# Nanobody replacements against the ribonuclease VapC

The target is VapC, a bacterial ribonuclease, and the sequence used here may cover just one domain of it.

Target sequence: MNKFVLDASVVLAFLNREPGFETIAALLEEAAISAVNVAEAATKLADKGANRIQETIRELKLEIMDFDEHLAYRAAALRRATRKTGLSLGDRACLATAQKLGVPAVTADRKWAQLRLDVEIQVVR

Starting nanobody (VHH): QLQLVESGGGLVQAGGSMRLSCAASRSVFALPIGWHRQAPGKQRELVAKILLRKIEYADSVKGRFTISRDNTKNTVYLQMNSLKVEDTAVYYCAALLLSRGRYYWGQGTQVTVSS

Co-folded model of the target and the binder:
Amino acid sequence: MNKFVLDASVVLAFLNREPGFETIAALLEEAAISAVNVAEAATKLADKGANRIQETIRELKLEIMDFDEHLAYRAAALRRATRKTGLSLGDRACLATAQKLGVPAVTADRKWAQLRLDVEIQVVR
Amino acid sequence: QLQLVESGGGLVQAGGSMRLSCAASRSVFALPIGWHRQAPGKQRELVAKILLRKIEYADSVKGRFTISRDNTKNTVYLQMNSLKVEDTAVYYCAALLLSRGRYYWGQGTQVTVSS
């Protein structure tokens, strides 16, 4: 049963072993991620010339959630509340997925801390 | 810079048991790590790997081999039971550096199963 939805920044922080990644390791065991955020993480790895990107992401064994029509409209509905913070479509896909599952969204991006939404947000370091 | 050193290989009779160890020179916590093997004339194949609490085995070794880890010693083990002649191979410890998708390999340890 998934207790968290991760955004791309959390996955990248873990893969890069950034300070605090040990806390992220525990989250991975009970986490889901939107396919949109998988695409973002994979793109960042490709930009830096990483090999075996698909294998690397599969090794995390996260539950990857399809981004369907219902989530698309949920993400659109989040635009007004997140516009000033500058959240991307991918960020809103993460939040919409977390709303659907009824669990916290987890990010490494500190600007999410200023958001006031019905979904719980946890910021990791 | 990560170094992996295998030990525990050798000669064993079919039906026997053997335990391999892989000592890592630095923490492999939260890094995919495990065992591959290469029999003469064959390609290297996955045997077992572990990431956190998730374990994967090749079908050919399920029920006979067990992978485990000791994070305090930065060591990964492969317990091999009910060994068959087909298990004869050089066994390599490998870890996947996720940020670059790069494998680090040990030098290998020979396991020979005699009939």
């Amino acid at each position: 049963m998934n207790k968290f939805v991760l955004d791309a920044s959390v996955v990248l922080a873990f893969l890069n072993r950034e300070p605090g990644f040990e806390t992220i390791a525990a989250l991975l065991e009970e986490a889901a991620i939107s396919a949109v955020n998988v695409a973002e993480a994979a793109t960042k790895l490709a930009d830096k010339g990483a090999n075996r990107i698909q294998e690397t992401i599969r090794e995390l064994k996260l539950e990857i959630m399809d981004f369907d029509e219902h989530l698309a409209y949920r993400a659109a509905a989040l635009r007004r509340a997140t516009r000033k913070t500058g959240l991307s479509l991918g960020d809103r896909a993460c939040l919409a997925t977390a709303q659907k599952l009824g669990v916290p969204a987890v990010t490494a991006d500190r600007k999410w801390a200023q958001l006031r939404l019905d979904v719980e947000i946890q910021v990791v370091r | 810079q990560l170094q992996l050193v295998e030990s525990g290989g050798g000669l064993v009779q079919a039906g026997g048991s053997m335990r391999l160890s892989c000592a890592a020179s630095r923490s492999v916590f939260a890094l995919p790590i495990g065992w591959h093997r290469q029999a003469p004339g064959k390609q290297r194949e996955l045997v077992a790997k572990i990431l956190l609490r998730k374990i994967e085995y090749a079908d050919s070794v399920k029920g006979r081999f067990t992978i485990s880890r000791d994070n305090t010693k930065n060591t990964v083990y492969l317990q091999m039971n009910s060994l068959k002649v087909e298990d004869t191979a050089v066994y390599y410890c490998a870890a996947l550096l996720l940020s670059r998708g790069r494998y680090y390999w040990g030098q290998g340890t020979q396991v020979t199963v005699s009939s």

The site is largely helical, with hydrophobic residues such as Phe14, Leu15 and Phe21 alongside the acidic Glu29, Glu55 and Glu59. Target loops add Arg17, Asn51, Arg52 and Lys61. Numbering runs sequentially along each chain and follows no antibody scheme.

All structures and binding outcomes here are computed, not measured. Each mutant is made from and compared with the incumbent, the best design so far.

## S99G and G101N

Q: What happens when CDR3 gains a glycine at position 99 and trades Gly101 for asparagine?

A: The mutant ranks lower and is dropped. In the incumbent, Ser99 only grazes the target, while the Gly101 backbone hydrogen-bonds to target Arg52. The mutant cannot be placed reliably. Relocating a glycine may change the loop's preferred shape, but neither replacement is tested alone.

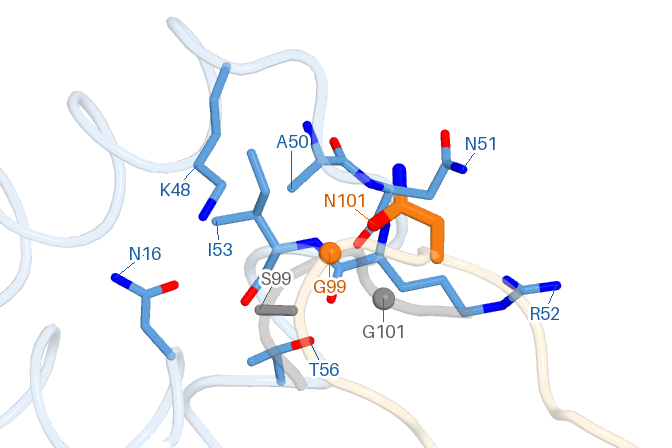
S99G and G101N overlaid on the incumbent's pose near target Asn16, Asn51 and Arg52, with old side chains gray, new ones orange and target residues blue. In every panel, a dashed line is a polar contact in that particular model; some don't hold up in repeat predictions, and the text doesn't count them.

## K54Y and L96N

Q: How does a tyrosine in CDR2 fare alongside an asparagine in CDR3?

A: Predicted affinity decreases sharply, so the incumbent stays. Binder Lys54 lies against target Lys61 and hydrogen-bonds to its backbone, while Leu96 brushes target Glu55, Thr56 and Glu59. The new contacts are uncertain. A rigid ring may fail to reproduce lysine's bond, though L96N could also contribute.

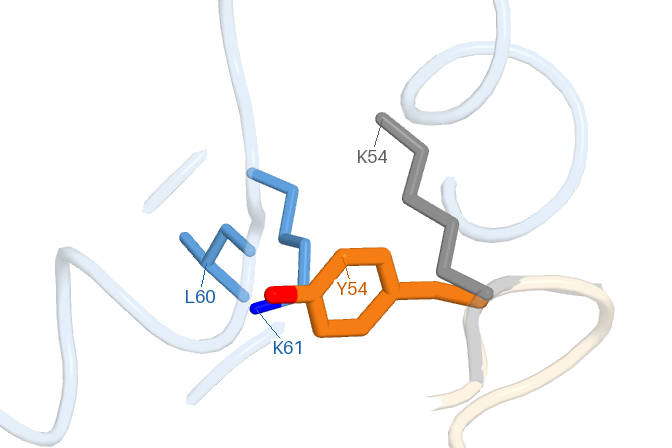
K54Y overlaid on the incumbent's pose, beside target Leu60 and Lys61.

## R100D and G101Q

Q: What follows from reversing the charge at CDR3 position 100 and placing glutamine next door?

A: This mutant is expected to be a much weaker binder and is set aside. Binder Arg100 hydrogen-bonds to the backbone of target Lys48, and the main chain at 100 and 101 bonds to target Asn51 and Arg52. Either replacement might disturb this close approach, but no dependable pose shows how.

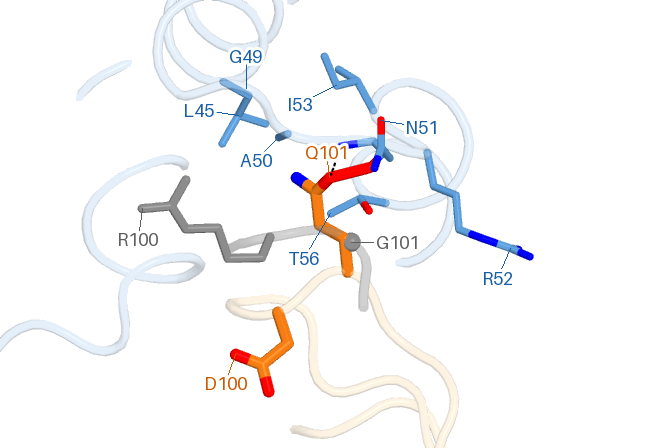
R100D and G101Q with target Ala50, Asn51 and Arg52.

## G101L

Q: What does leucine at CDR3 position 101 do by itself?

A: The predicted effect is negative, and glycine stays. The mutant's placement is unclear, as is the fate of the bond to target Arg52. Since the replacement stands alone, it suggests that the loop needs glycine's small size or backbone freedom here.

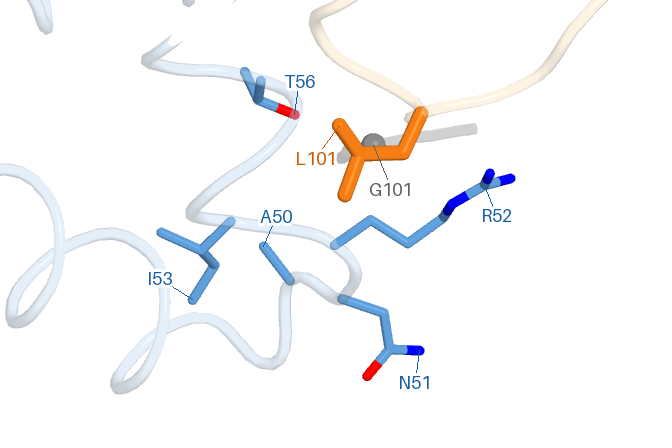
G101L with target Asn51, Arg52 and Thr56.

## L98R and S99Y

Q: How do arginine and tyrosine fare side by side in CDR3?

A: The pair is predicted to be very harmful and is not kept. Binder Leu98 rests against target Leu15 and Thr56, and Ser99 skims target Leu15, Asn16, Leu45 and Ala50. No trustworthy arrangement emerges for the mutant. A charge against nonpolar surface and crowding by tyrosine are both plausible causes.

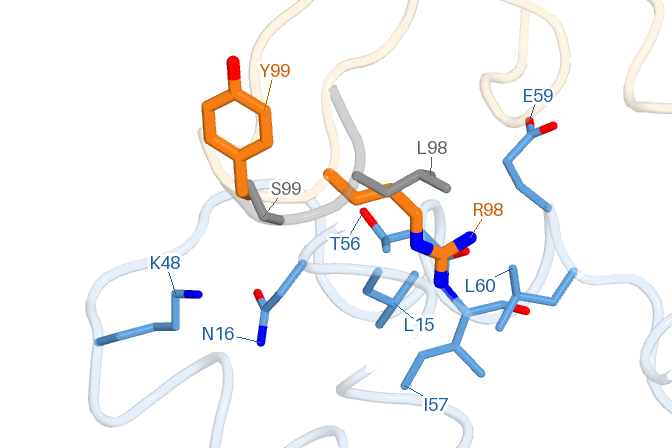
L98R and S99Y overlaid on the incumbent's pose near target Leu15, Asn16 and Thr56.

## L98Y and S99D

Q: What if the same positions take tyrosine and aspartate?

A: Predicted affinity decreases, leaving the incumbent in place. The model does not settle on contacts to replace those of binder Leu98 with target Leu15 and Thr56. Both new side chains carry polar groups that may be costly to shield from water there.

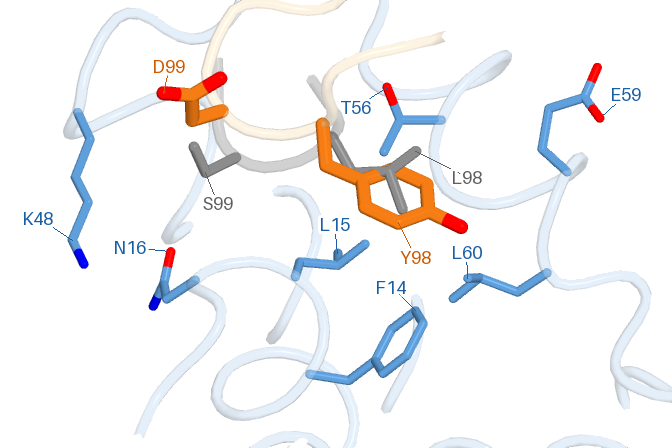
L98Y and S99D with target Phe14, Leu15, Asn16 and Thr56.

## L52A and L98F

Q: What comes of shrinking a CDR2 leucine while making a CDR3 leucine aromatic?

A: The mutant ranks far lower and is discarded. Binder Leu52 lies against target Ala25 and Glu29, which alanine may be too short to reach. Phenylalanine keeps position 98 hydrophobic but changes its shape. With both changed and no reliable pose, the loss cannot be assigned to either.

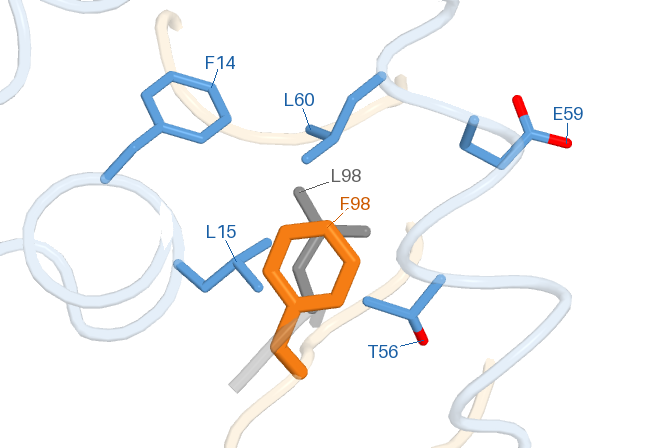
L98F with target Phe14, Leu15, Thr56 and Leu60.

## L98K

Q: How does lysine alone fare at CDR3 position 98?

A: Its predicted effect is strongly negative, so leucine stays. The mutant has no well-defined position on the target. Leucine's contacts with target Leu15 and Thr56 suggest a nonpolar niche, where a charged amine would give up water for little return. That reading also fits the mutant carrying L98R.

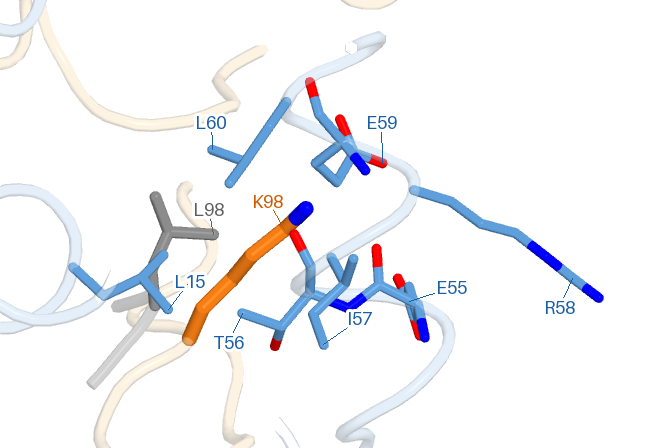
L98K overlaid on the incumbent's pose near target Leu15, Thr56 and Leu60.

## F29L and L96K

Q: What results from leucine in place of a CDR1 phenylalanine, together with a lysine in CDR3?

A: Predicted affinity is about unchanged, and the incumbent is retained. Binder Phe29 sits against target Phe21, Glu22 and Ala25, with a backbone hydrogen bond to Arg17. The mutant docks differently: Leu29 meets target Lys3 and Phe4 and makes a backbone bond to Gln122, while binder Lys96 finds no steady partner. The tie therefore says little about what the original site tolerates.

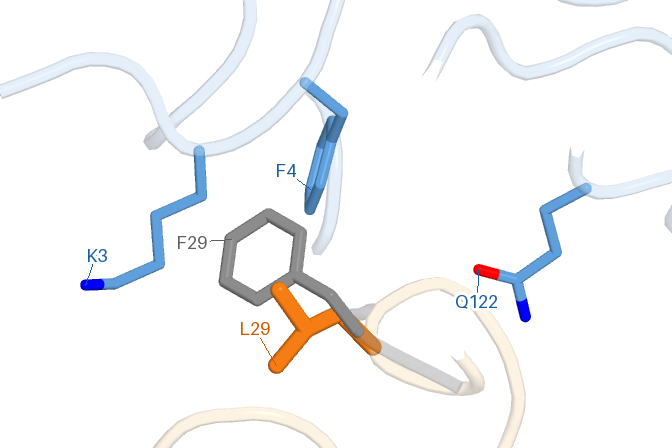
F29L near target Lys3, Phe4 and Gln122, with the old binder overlaid on the new pose.

## L31R and L52N

Q: What if leucines in CDR1 and CDR2 become arginine and asparagine?

A: A much weaker binder is expected, and neither replacement is kept. Binder Leu31 only brushes target Arg17, so an arginine there could meet like charge. Asn52 may lose leucine's packing against target Ala25 and Glu29. Both ideas are tentative because the mutant's pose is unresolved.

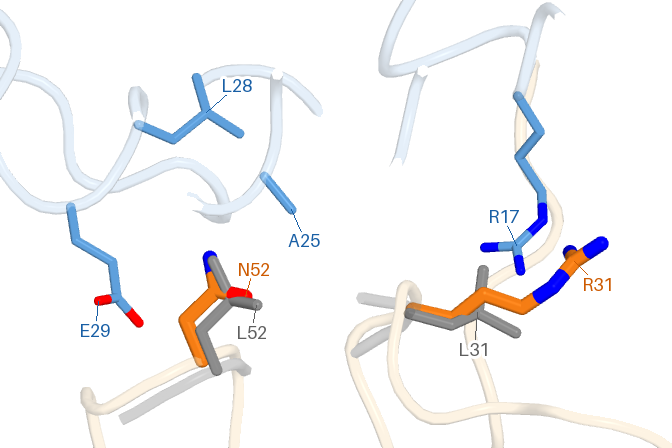
L31R and L52N overlaid on the incumbent's pose near target Arg17, Ala25 and Glu29.

## L52K and R53L

Q: How does CDR2 respond when its hydrophobic and positive positions trade places?

A: Predicted affinity decreases greatly, and the incumbent stands. Binder Arg53 holds target Glu29 through a salt bridge, packing and a backbone hydrogen bond, with Leu52 alongside. Leucine cannot form that bridge, and no credible pose shows Lys52 taking it over. The exact placement of the charge may matter.

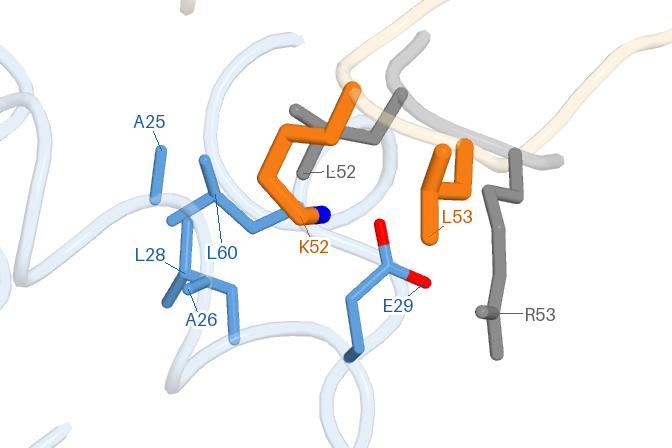
L52K and R53L with target Ala25, Leu28 and Glu29.

## P32Y

Q: What is the effect of exchanging a CDR1 proline for tyrosine?

A: The replacement is predicted to be very harmful, so proline remains. Binder Pro32 sits against target Glu59, which also forms a salt bridge with binder Lys49. Tyrosine's contacts cannot be established, but it may crowd this spot or remove a useful backbone constraint.

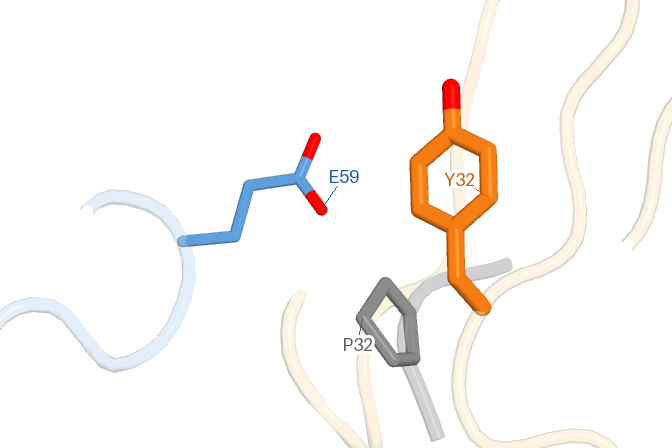
P32Y beside target Glu59.

## L52A and K54R

Q: How does CDR2 fare with alanine at 52 and arginine at 54?

A: It ranks lower, and the pair is dropped. Arginine preserves the charge of binder Lys54, which contacts target Lys61, whereas alanine removes much of the side chain that meets target Ala25 and Glu29. The new pose is uncertain. Every mutant lacking Leu52 has lost ground, although each carries another replacement.

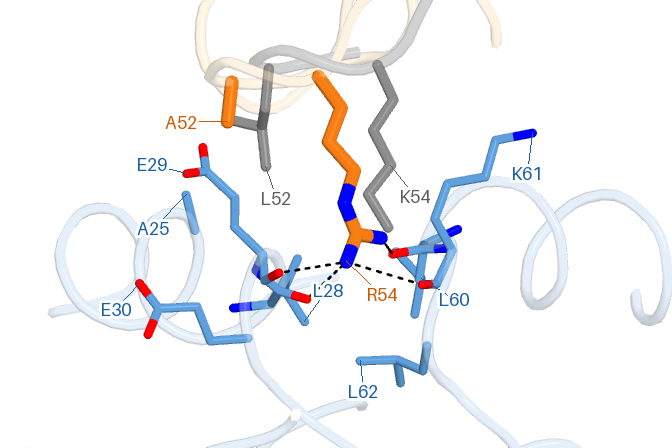
L52A and K54R with target Ala25, Glu29 and Lys61.

## G101R

Q: What does arginine alone do at CDR3 position 101?

A: The predicted effect is strongly negative, and Gly101 is retained. Its backbone bond to target Arg52 has no reliable counterpart in the mutant. Asparagine, glutamine, leucine and arginine here all accompany losses, which points to limited room or a special backbone shape. Repulsion from target Arg52 may add to arginine's cost.

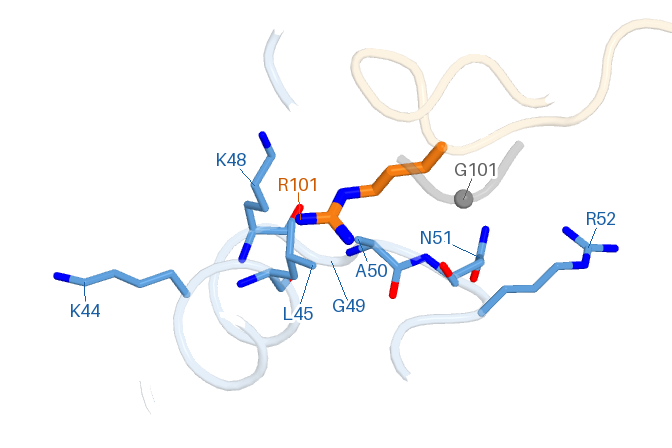
G101R overlaid on the incumbent's pose near target Lys48, Asn51 and Arg52.

## R100D and R102E

Q: What happens when both arginines flanking binder Gly101 become acidic?

A: Predicted affinity increases, and this mutant becomes the incumbent. Asp100 gives up arginine's hydrogen bond to the target Lys48 backbone but keeps the main-chain bond with target Asn51. Where Arg102 merely grazed target Arg52, Glu102 forms a salt bridge with it, and also touches and hydrogen-bonds to target Asn51.

Acidic side chains plausibly suit this basic stretch, though neither replacement is isolated. The result also suggests that G101Q was a liability in the earlier pairing with R100D.

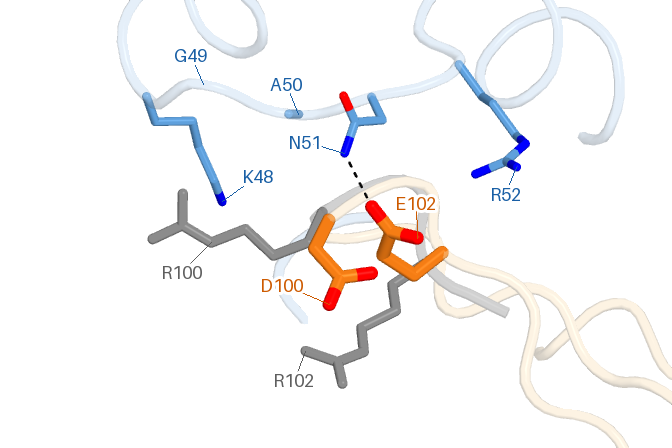
R100D and R102E with target Lys48, Asn51 and Arg52.

## F29I and D100T

Q: How do β-branched residues fare at CDR1 position 29 and CDR3 position 100?

A: The mutant is expected to be a weaker binder, so Phe29 and Asp100 stay. Ile29 keeps the backbone bond to target Arg17 and contact with Phe21 and Glu22, but misses Ala25. Thr100 preserves the main-chain bond to target Asn51, yet binder Glu102 loses its hydrogen bond and salt bridge.

Binder Ser27 gains a hydrogen bond to target Arg17, while binder Arg26 brings like charge close to that residue. The cost may thus extend beyond the replaced positions.

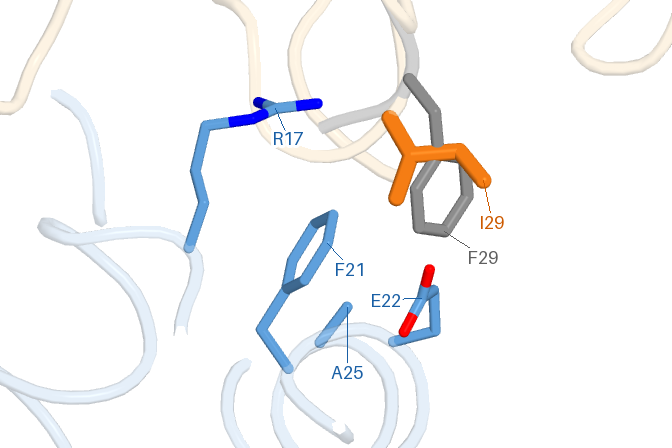
F29I with target Arg17, Phe21, Glu22 and Ala25.

## L51V and L98F

Q: What comes of valine at CDR2 position 51 with phenylalanine at CDR3 position 98?

A: The predicted effect is positive, and both replacements join the incumbent. Val51 touches target Glu59 just as leucine did. Phe98 keeps leucine's contacts with target Leu15 and Thr56 and extends to Phe14, Glu59 and Leu60, although binder Arg53 loses its backbone bond to target Glu29.

Fuller coverage of the hydrophobic patch is a likely reason, but valine may contribute. The earlier loss with L98F may then reflect L52A or the different CDR3 background.

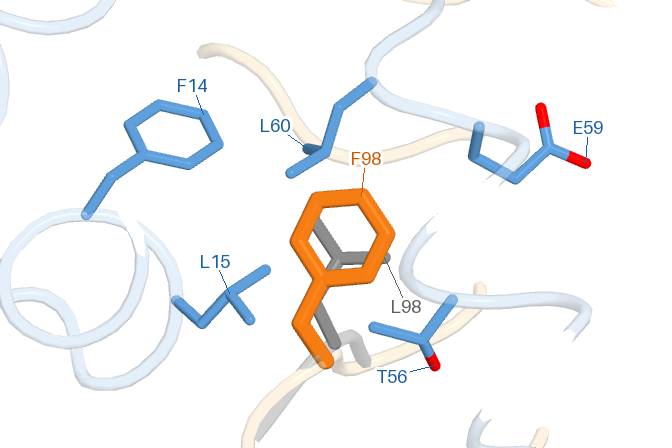
L98F with target Phe14, Leu15, Thr56, Glu59 and Leu60.

## K54R

Q: What does arginine at CDR2 position 54 do on its own?

A: It is predicted to be helpful and is carried forward. In the incumbent, Lys54 simply rests against target Lys61. Arg54 keeps that contact and adds a hydrogen bond to the backbone of target Glu59, probably thanks to the reach of its guanidinium group. This casts further suspicion on L52A in their earlier pairing.

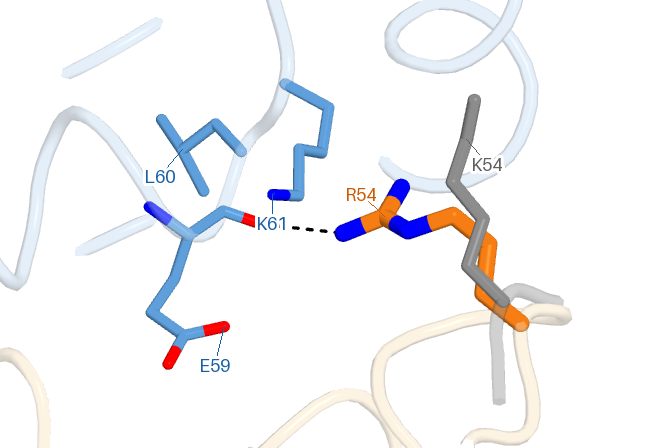
K54R with target Glu59, Leu60 and Lys61.

## The final design

The best design overall carries L51V, K54R, L98F, R100D and R102E. It ranks far higher than the start, and its interface is predicted with moderate confidence.

Final sequence: QLQLVESGGGLVQAGGSMRLSCAASRSVFALPIGWHRQAPGKQRELVAKIVLRRIEYADSVKGRFTISRDNTKNTVYLQMNSLKVEDTAVYYCAALLFSDGEYYWGQGTQVTVSS

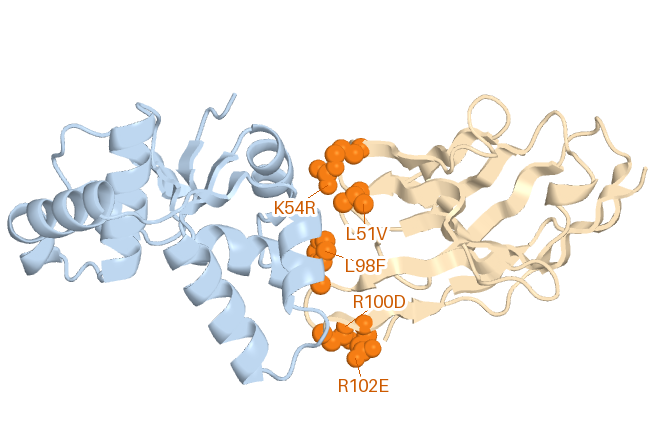
The final complex, with the target pale blue, the binder pale orange and side chains that differ from the start as orange spheres.

## What VapC wants from a binder

In CDR3, the predictions favor a large nonpolar side chain at 98, with phenylalanine covering target Phe14, Leu15 and Leu60. They also favor glycine at 101 between acidic residues, so that the backbone bonds to target Asn51 and Arg52 while binder Glu102 pairs with that arginine. Binder Tyr103 adds a hydrogen bond to target Glu55.

In CDR2, the favored pattern is a hydrophobic Leu52 among positive residues: Lys49 for target Glu59, Arg53 for target Glu29, and Arg54 for the target backbone at Glu59. In CDR1, it is an aromatic Phe29 against the target helix at Phe21 and a compact Pro32 beside target Glu59.

The predictions argue against positive charge at 98, larger residues at 101 and tyrosine at 32. Small or polar residues at 52 and removal of the Arg53 salt bridge also look unfavorable, though that evidence comes only from paired replacements.